# A nanobody interface on an AcrR family regulator

An arginine just past the end of an aspartate-rich helix is the most distinctive residue of this site: a positive charge beside a strongly negative surface. The target is an AcrR family transcriptional regulator from Actinomycetes, possibly one domain of it, and the binder is a nanobody of 124 residues.

Target sequence: MNATKERVAEAARAILVGEGADAVTMRRVAEMVGVTAMAIYKHYPGREALLAAVADRTFDELGEDWGTKVPDGDWETRLMCLLDDFLDFALGRPHLYTFLMTDRRDRARRFPDDFRRNGSPAFTRVVELTEEGMRLGLLHPDDPLETALALTSPVQGLVQLYLGGRVGLEEDDFRALCARTVRRNLRGLRA

Starting binder sequence: QVQLVESGGGLVQPGGSLRLSCAASGFTVDLAIMAWFRQAPGKEREGVSWLRRYGSRTTYVDSVKDRFTISRHNANNTVYLQMNMLKPEDTAIYYCAAGRGSYRVVYNLEYYYWGQGTQVTVSS

Structure prediction before any mutation:
């Protein structure tokens, strides 16, 4: 593996996590790694390419986190586990969440076609769980992609309101609100 | 290959302090649920403290709350347990654990990787 390429990507990610995507510059990354900006261009032909690599690496890591094992438990418990995973990411790395989920990016995945071909790893796990819920008779039979979107979109909205300072709750109370919101959605989706 | 190596255990007087370290390799500690467990003589292994993925969320059992602090240092890929105001009942083998899955994290079912343990003895 190329150690300089990895150190450059991790430095860019660190700046993005701490300060947001706009703070990532080739100069700052070069200074952080201890190389010239030209050394970075050998691996990433520009700032956009570097940020795209940060996005790709982050999605791969999230998929590994979420996709290799889900706790044993009933169906709803497993859904709440995925909610907790998402909230840990969104609230623990808000700049990275904003960059991945809300910023306009040329390489962002687009519903429906990109999601049909295994969208984000996290969303894919929700789709799989939704399909399982339908097979088990827990969810009304429907389009699993649209059902997964229905389950995830209100929480995405709540997170954006929270990160924007529009929800005056402590984090534990906010997480509880998100859980209640998912449960409200489930009442409309249950068979 | 995932490996967890604990250090920092030892003998300490009541009221004393110790800092346990858990050096991890084969994964990034920020991406896992990290925890400390302990097993006292004649007792079942119990969870002590948990650190959620991506940073700052910590949880403690009541018996150690306000005395123990779990933290991580991402540059060294290491998790710490600072133990203050130690009591004889804190005597145990302490284990570092790393888990996947994020189901409310206070129960033990999700830990895949365990260290070998480090002995903490609190005695006059």
């Amino acid at each position: 593996m190329n150690a300089t390429k990895e150190r450059v990507a991790e430095a860019a990610r660190a700046i993005l996590v701490g300060e947001g995507a706009d703070a990532v510059t080739m100069r700052r990354v070069a200074e952080m790694v201890g190389v010239t900006a030209m050394a970075i261009y050998k691996h990433y032909p520009g700032r956009e390419a570097l940020l795209a690599a940060v996005a790709d690496r982050t999605f791969d890591e999230l998929g590994e986190d979420w996709g290799t094992k889900v706790p044993d438990g009933d169906w709803e418990t497993r859904l709440m586990c995925l909610l907790d995973d998402f909230l840990d990411f969104a609230l623990g790395r808000p700049h990275l969440y904003t960059f991945l989920m809300t910023d306009r990016r040329d390489r962002a995945r687009r519903f429906p076609d990109d999601f049909r071909r295994n969208g984000s790893p996290a969303f894919t796990r929700v789709v799989e769980l939704t399909e399982e819920g339908m097979r088990l008779g827990l969810l009304h039979p429907d389009d699993p992609l649209e059902t997964a979107l229905a389950l995830t979109s209100p929480v995405q909205g709540l997170v954006q309101l929270y990160l924007g300072g529009r929800v005056g709750l402590e984090e534990d109370d906010f997480r509880a609100l998100c859980a209640r919101t998912v449960r409200r959605n489930l009442r409309g989706l249950r068979a | 290959q995932v490996q967890l190596v604990e250090s920092g255990g030892g003998l300490v007087q009541p009221g004393g302090s110790l800092r346990l370290s858990c050096a991890a390799s084969g994964f990034t500690v920020d991406l896992a649920i990290m925890a400390w467990f302990r097993q006292a003589p004649g007792k079942e292994r119990e969870g002590v403290s948990w650190l959620r993925r991506y940073g700052s969320r910590t949880t403690y059992v009541d018996s150690v709350k306000d005395r123990f602090t779990i933290s991580r240092h991402n540059a060294n890929n290491t998790v710490y347990l600072q133990m203050n105001m130690l009591k004889p009942e804190d005597t145990a083998i302490y284990y570092c654990a790393a888990g996947r899955g994020s189901y409310r994290v206070v129960y033990n079912l999700e830990y895949y990787y365990w260290g070998q343990g480090t002995q903490v003895t609190v005695s006059s």

Residues are numbered sequentially along each chain as shown. The structures are modelled, and every effect reported here rests on an interface score from a structure prediction model, not on a measurement.

## The starting interface

The arginine is the target's R93. In the starting design, the binder's D30 (CDR1) forms a salt bridge with it, and Y54 (CDR2) packs against it and its neighbors D88, F89 and G92. Binder arginines face the target's acids: R52 pairs with D88, R53 with D65 and D85, and R57 with D172, though R52 and R57 also sit near the target's R175. In CDR1, L31 packs on E61. In CDR3, R100 packs on T68, E110 on P71 and Y112 on K69. This design is the first incumbent.

## CDR2 arginine and the acidic patch

The first design combines L31V in CDR1 with R53W in CDR2. L31 rests on the target's E61, while R53 holds salt bridges with D65 and D85. The pair scores below the incumbent, which stays. The modelled pose is too uncertain to give new contacts, but tryptophan has no charge to offer the two aspartates, a likely part of the loss.

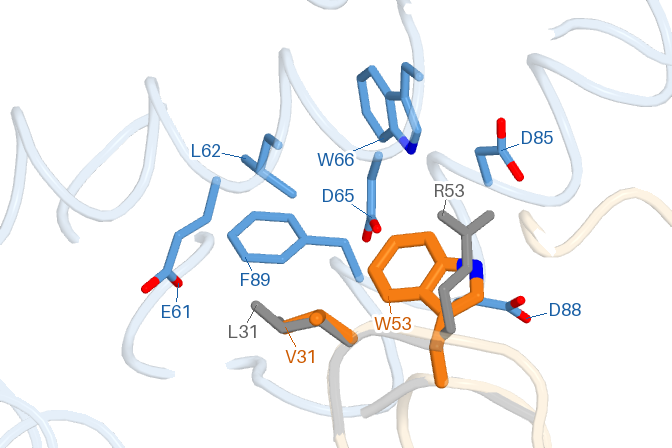
R53W and L31V laid onto the earlier design's pose, with the old side chains in gray, the new ones in orange and target residues including E61, D65, D85 and D88 in blue. Dashes in these pictures mark polar contacts in a single prediction; a bond that most other predictions lack is treated as absent in the text.

The next design carries R53L together with two CDR3 swaps, G101E and Y103L. R53 is again the residue paired with D65 and D85; G101 lightly touches D65, P71 and D85, and Y103 grazes C81 and D84. This trio is predicted to be harmful, and the incumbent is kept. No new contacts can be read reliably. Leucine removes a positive charge and E101 adds a negative one near acids, which probably hurts, though the swaps are not separated.

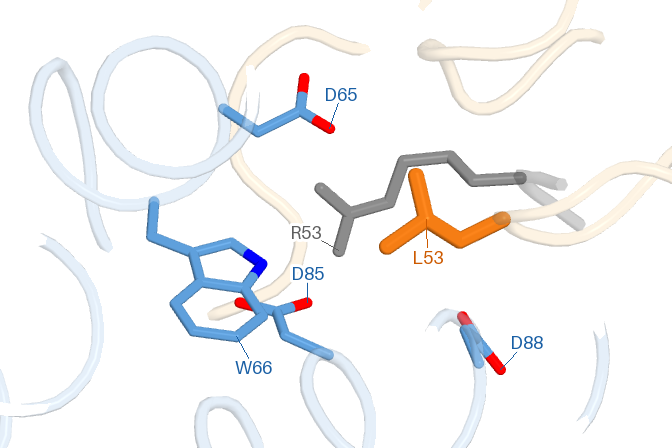
R53L laid onto the earlier design's pose, near target residues D65, W66, D85 and D88.

## Around R93

Three swaps come together here: D30V, Y54A and Y103F. D30 pairs with the target's R93. Y54 packs on D88, F89, G92 and R93, and its backbone hydrogen-bonds to R93. Y103 makes only slight contact with C81 and D84. The design scores below the incumbent and is not carried forward. Its pose is unclear, but valine cannot replace the acid's charge and alanine lacks the ring, so either change may contribute.

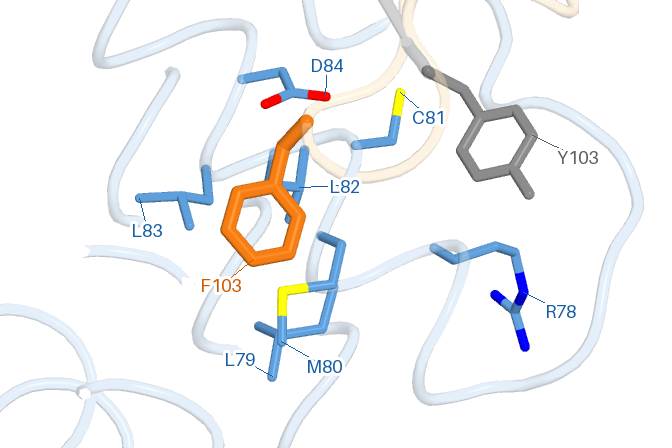
Y103F laid onto the earlier design's pose, near target residues M80, C81 and D84.

Y54H is tested alone, at the same CDR2 position against D88, F89, G92 and R93. It is predicted to be harmful, so tyrosine remains. The new contacts are not dependable. Histidine's ring is smaller and more polar, probably a poorer partner for F89.

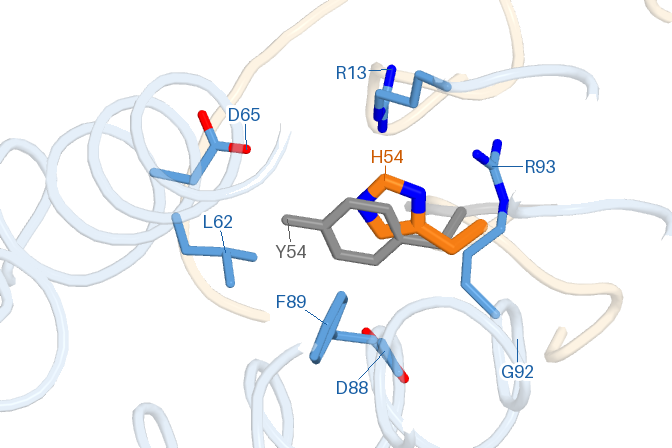
Y54H near target residues D88, F89, G92 and R93.

D30Y, also a single swap, replaces the CDR1 aspartate that pairs with R93. The result falls below the incumbent, which is retained. The model settles on no clear arrangement for Y30, but a neutral side chain gives up the salt bridge, the likeliest reason for the drop.

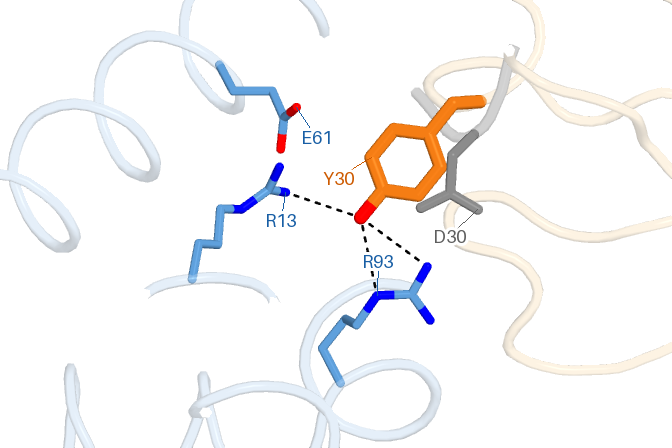
D30Y near target residues R13, E61 and R93.

## CDR1 and the CDR3 tip

The next design pairs L31S with R100Y. L31 packs on the target's E61, and R100, in CDR3, packs on T68. Together they score below the incumbent, and neither is kept. Contacts cannot be assigned with confidence. Serine is smaller and more polar than leucine, which may weaken the packing, but the effect of R100Y is not isolated.

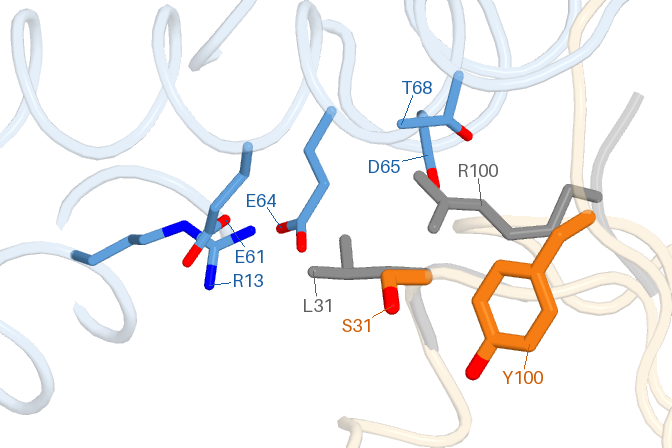
R100Y and L31S laid onto the earlier design's pose, near target residues E61, D65 and T68.

This design joins Y54F in CDR2 to S102H and Y103S in CDR3. Y54 packs on D88, F89, G92 and R93; S102 lightly touches C81, D84 and D85; Y103 lightly touches C81 and D84. The trio scores above the incumbent and replaces it. The pose shifts. F54 keeps its earlier partners and its backbone bond to R93, and adds L62. H102 hydrogen-bonds to D85 and to the backbone of T68, and packs on V70, C81 and D85. S103 hydrogen-bonds to D88, and through its own backbone to D85. Elsewhere, T28 bonds to E61 and R100 pairs with E64, while R52 loses its packing on D88 but not its salt bridge. The new polar contacts with the aspartates plausibly help, but no single swap can take the credit.

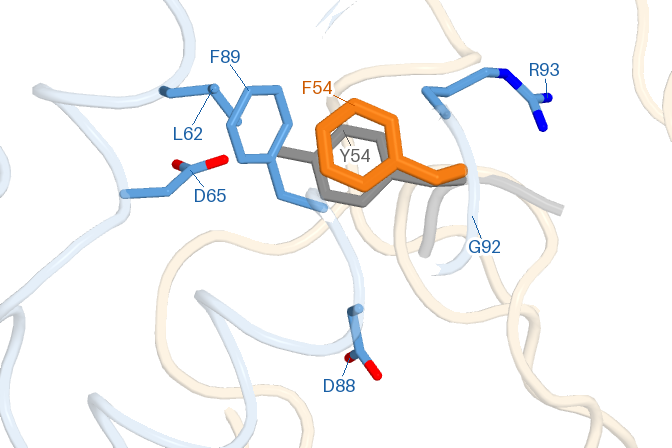
Y54F near target residues L62, D88, F89, G92 and R93.

## Small residues in the loops

From the new incumbent, A32L (CDR1), R52G (CDR2) and G101K (CDR3) are made together. A32 barely reaches D65, R52 pairs with D88 while lying near R175, and G101 skims D65 and T68. The design scores far below the incumbent and is dropped. Nothing certain can be said of its contacts. Glycine at 52 abandons the charge facing D88, a probable cost, although the other two swaps may matter as well.

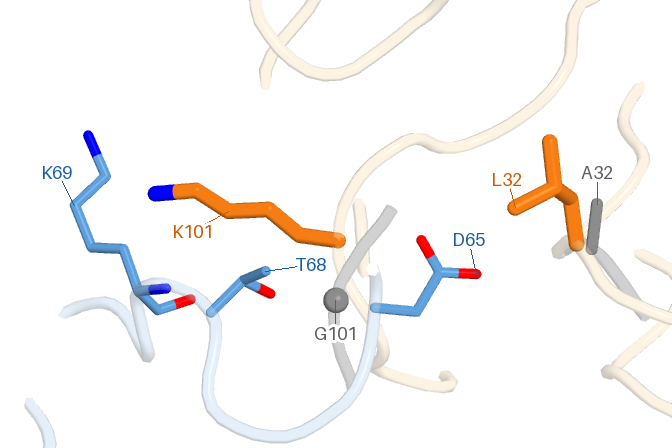
G101K and A32L laid onto the earlier design's pose, near target residues D65, T68 and K69.

G99Q changes a CDR3 glycine that only brushes the target's D65. Made alone, it is predicted to be harmful, and G99 stays. So slight a contact does not explain the result; glycine's backbone freedom may matter more here than anything it touches.

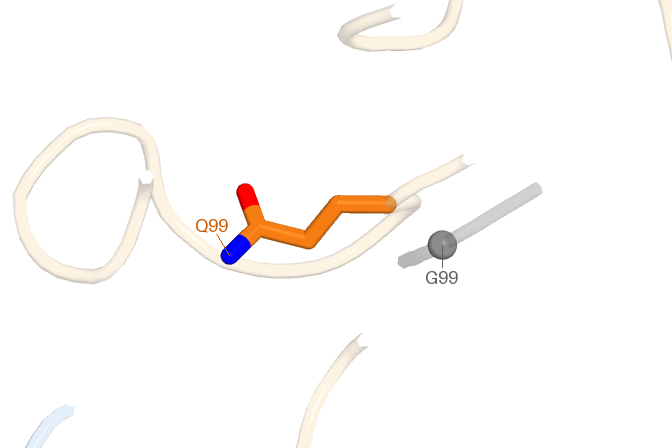
G99Q, with no target residue close enough to be drawn.

V105I is another single CDR3 swap, at a residue packing on P71. It is predicted to be harmless, level with the incumbent, which stays in place. I105 still packs on P71, as expected for two similar greasy side chains.

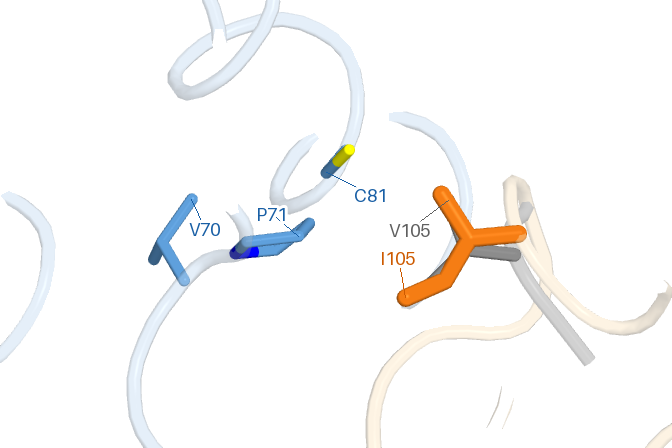
V105I near target residues V70, P71 and C81.

## CDR3 against the lysine loop

H102S and Y112D are made together. H102 bonds to D85 and the T68 backbone and packs on V70, C81 and D85; Y112 has no steady contact in this incumbent. The pair scores far above it and becomes the new incumbent. S102 keeps a hydrogen bond to D85, links to T68 backbone to backbone, and packs on G67 and C81. D112 forms a salt bridge with K69. R52 regains packing on D88 and L109 packs on K69, while T28 loses its bond to E61. An acid facing a lysine is a natural match and may drive the gain, but the share due to each swap is unknown.

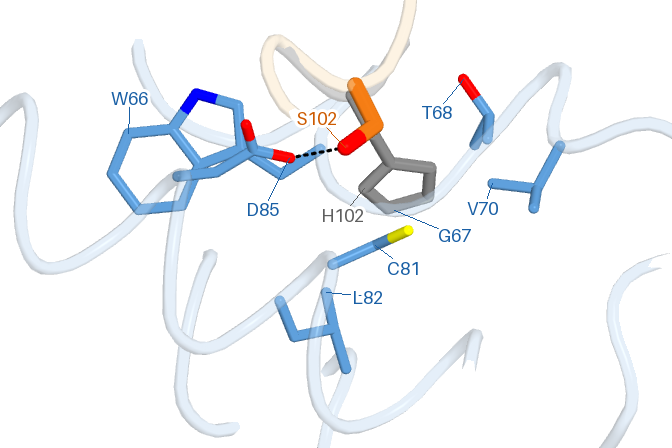
H102S near target residues G67, T68, C81 and D85.

Three CDR3 swaps follow: R100I, V105F and D112E. R100 packs on D65, V105 lightly touches K69, V70 and C81, and D112 pairs with K69. The design scores far below the incumbent and is rejected. E112 keeps the salt bridge and F105 packs on P71 and C81, but I100 barely meets K69, and packing by R57, S102 and L109 is lost. Losing the positive charge beside D65 may be part of the cause.

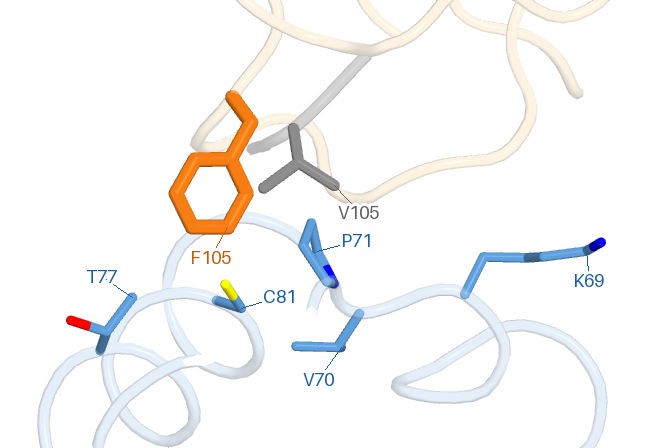
V105F near target residues K69, V70, P71 and C81.

## The CDR2 tip and its CDR3 neighbors

F54W, G55R and S56D alter three consecutive CDR2 residues. F54 packs on L62, W66, F89, G92 and R93, with a backbone bond to R93; G55 barely touches R93; S56 hydrogen-bonds to D88 and packs on it. The trio is predicted to be very harmful, and the incumbent holds. The pose shifts. W54 retains L62, F89 and R93 and meets D88, but loses W66 and G92. R55 pairs with D88 and E171 while crowding R175, and D56 pairs with R93. R52 and R57 lose packing. With new salt bridges present, the contacts do not readily explain so large a fall.

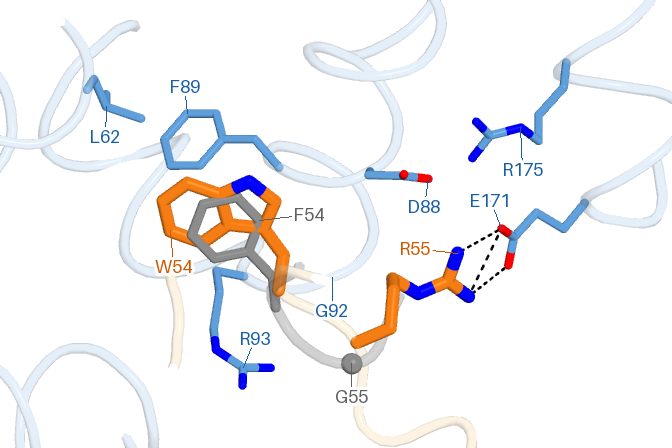
F54W and G55R near target residues D88, F89, R93, E171 and R175.

F54Y and S103Y together restore the tyrosines of the starting design. F54 has the partners just described; S103 hydrogen-bonds to D85 and D88, and its backbone also bonds to D85. The score is far below the incumbent's, so both positions stay as they were. The pose is not trustworthy enough for contacts. Tyrosine may be too bulky where a small serine meets the aspartates, but the two swaps are not told apart.

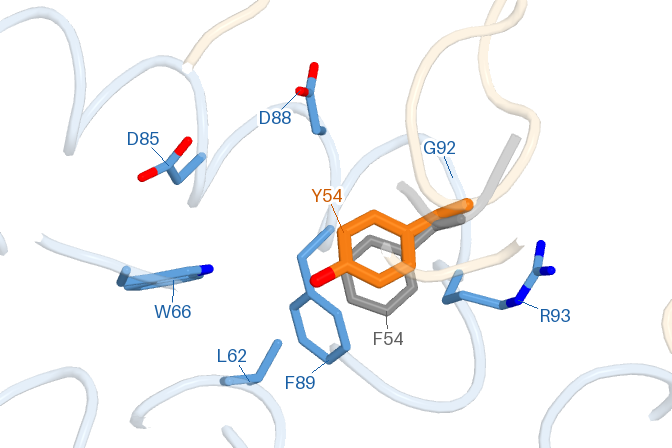
F54Y near target residues L62, W66, F89 and R93.

F54L, S103G and L109D are combined next. F54 and S103 have the roles above, and L109 packs on K69. This design also scores far below the incumbent and goes no further. No firm contacts emerge. Leucine lacks an aromatic ring and glycine has no side chain to bond with the aspartates; either could contribute.

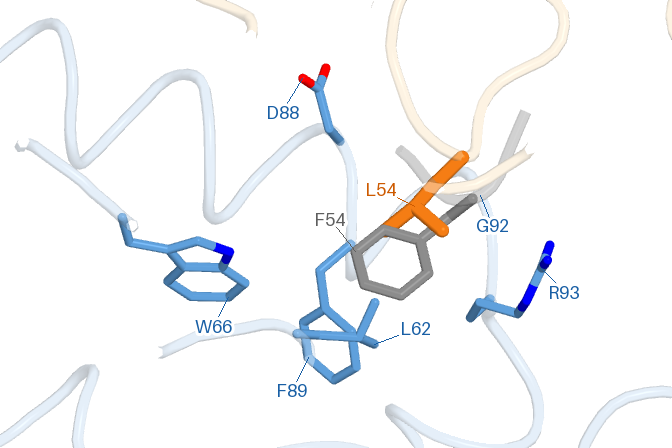
F54L near target residues L62, W66, D88, F89 and R93.

## The helix acids and the CDR1 pocket

R57Y (CDR2) is paired with E110K (CDR3). R57 forms a salt bridge with D88 and packs on R175 despite the like charge; E110 hardly touches K69. The pair is predicted to be very harmful and is set aside. The new contacts are unresolved. Tyrosine loses the charge facing D88, and K110 brings a second positive charge near K69, so both may cost something.

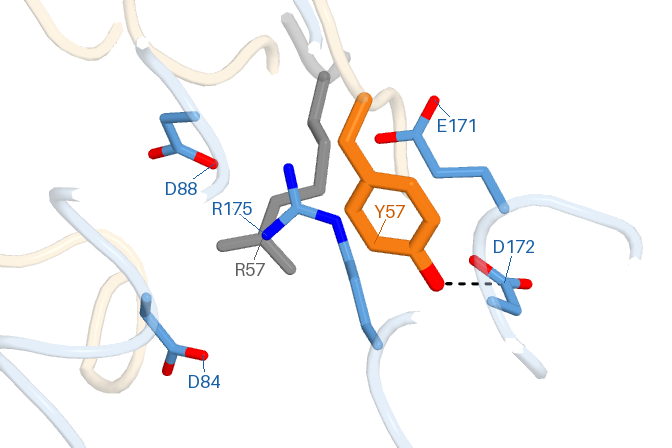
R57Y near target residues D88, E171, D172 and R175.

L31F is a single CDR1 swap at the residue packing on E61. It scores above the incumbent and takes its place. F31 packs on R13, T58, E61 and L62. T28 regains its bond to E61 and V105 packs on V70, while R52 and S56 lose packing on D88 and S56 loses its hydrogen bond there. The larger aromatic side chain probably gains by covering more of the target.

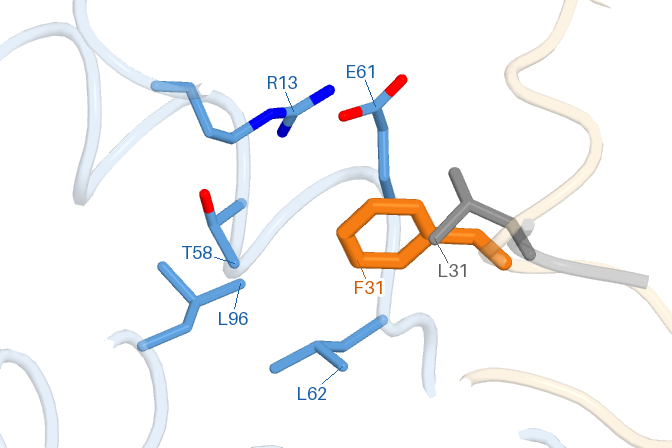
L31F near target residues R13, T58, E61 and L62.

## The final design

The L31F design is the overall best, scoring far above the start. It differs from it by L31F, Y54F, Y103S and Y112D; position 102 is serine again.

Final binder sequence: QVQLVESGGGLVQPGGSLRLSCAASGFTVDFAIMAWFRQAPGKEREGVSWLRRFGSRTTYVDSVKDRFTISRHNANNTVYLQMNMLKPEDTAIYYCAAGRGSSRVVYNLEYDYWGQGTQVTVSS

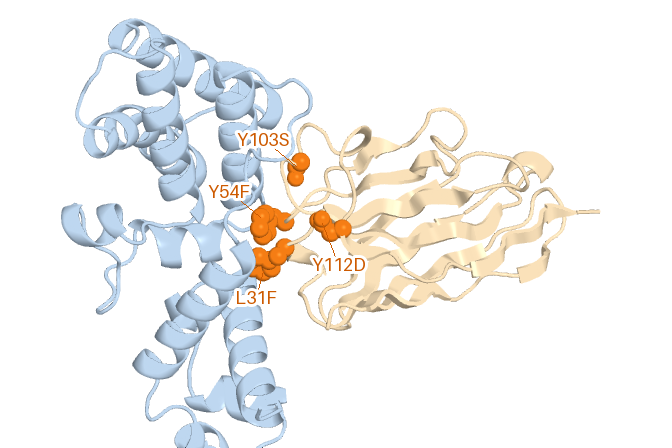
The whole final complex, with the target in pale blue, the binder in pale orange and the side chains that differ from the start as orange spheres.

## What this target wants from a binder

The predictions favor a charge pattern opposite to the target's. An acid at 30 suits R93: tyrosine alone there is harmful, and valine fails in a combination. An acid at 112 can pair with K69; glutamate keeps that contact, but only within a failed trio. Arginines at 52, 53, 57 and 100 face the target's acids, and every design replacing one scores lower, always alongside other swaps.

Between these charges, the predictions favor aromatic packing. Phenylalanine at 31 has the clearest support, since it wins alone, while valine and serine appear only in losing pairs. Phenylalanine at 54 sits against L62, F89 and R93; histidine is harmful alone in the starting design, and the losses with alanine, leucine, tryptophan or tyrosine all involve other swaps.

In CDR3, small polar serines at 102 and 103 suit D85, although their separate value is untested. Position 105 accepts valine or isoleucine, and G99 is best left alone. Added charge at 55, 56, 101, 109 or 110 appears only in losing combinations, so it calls for caution, not a firm rule.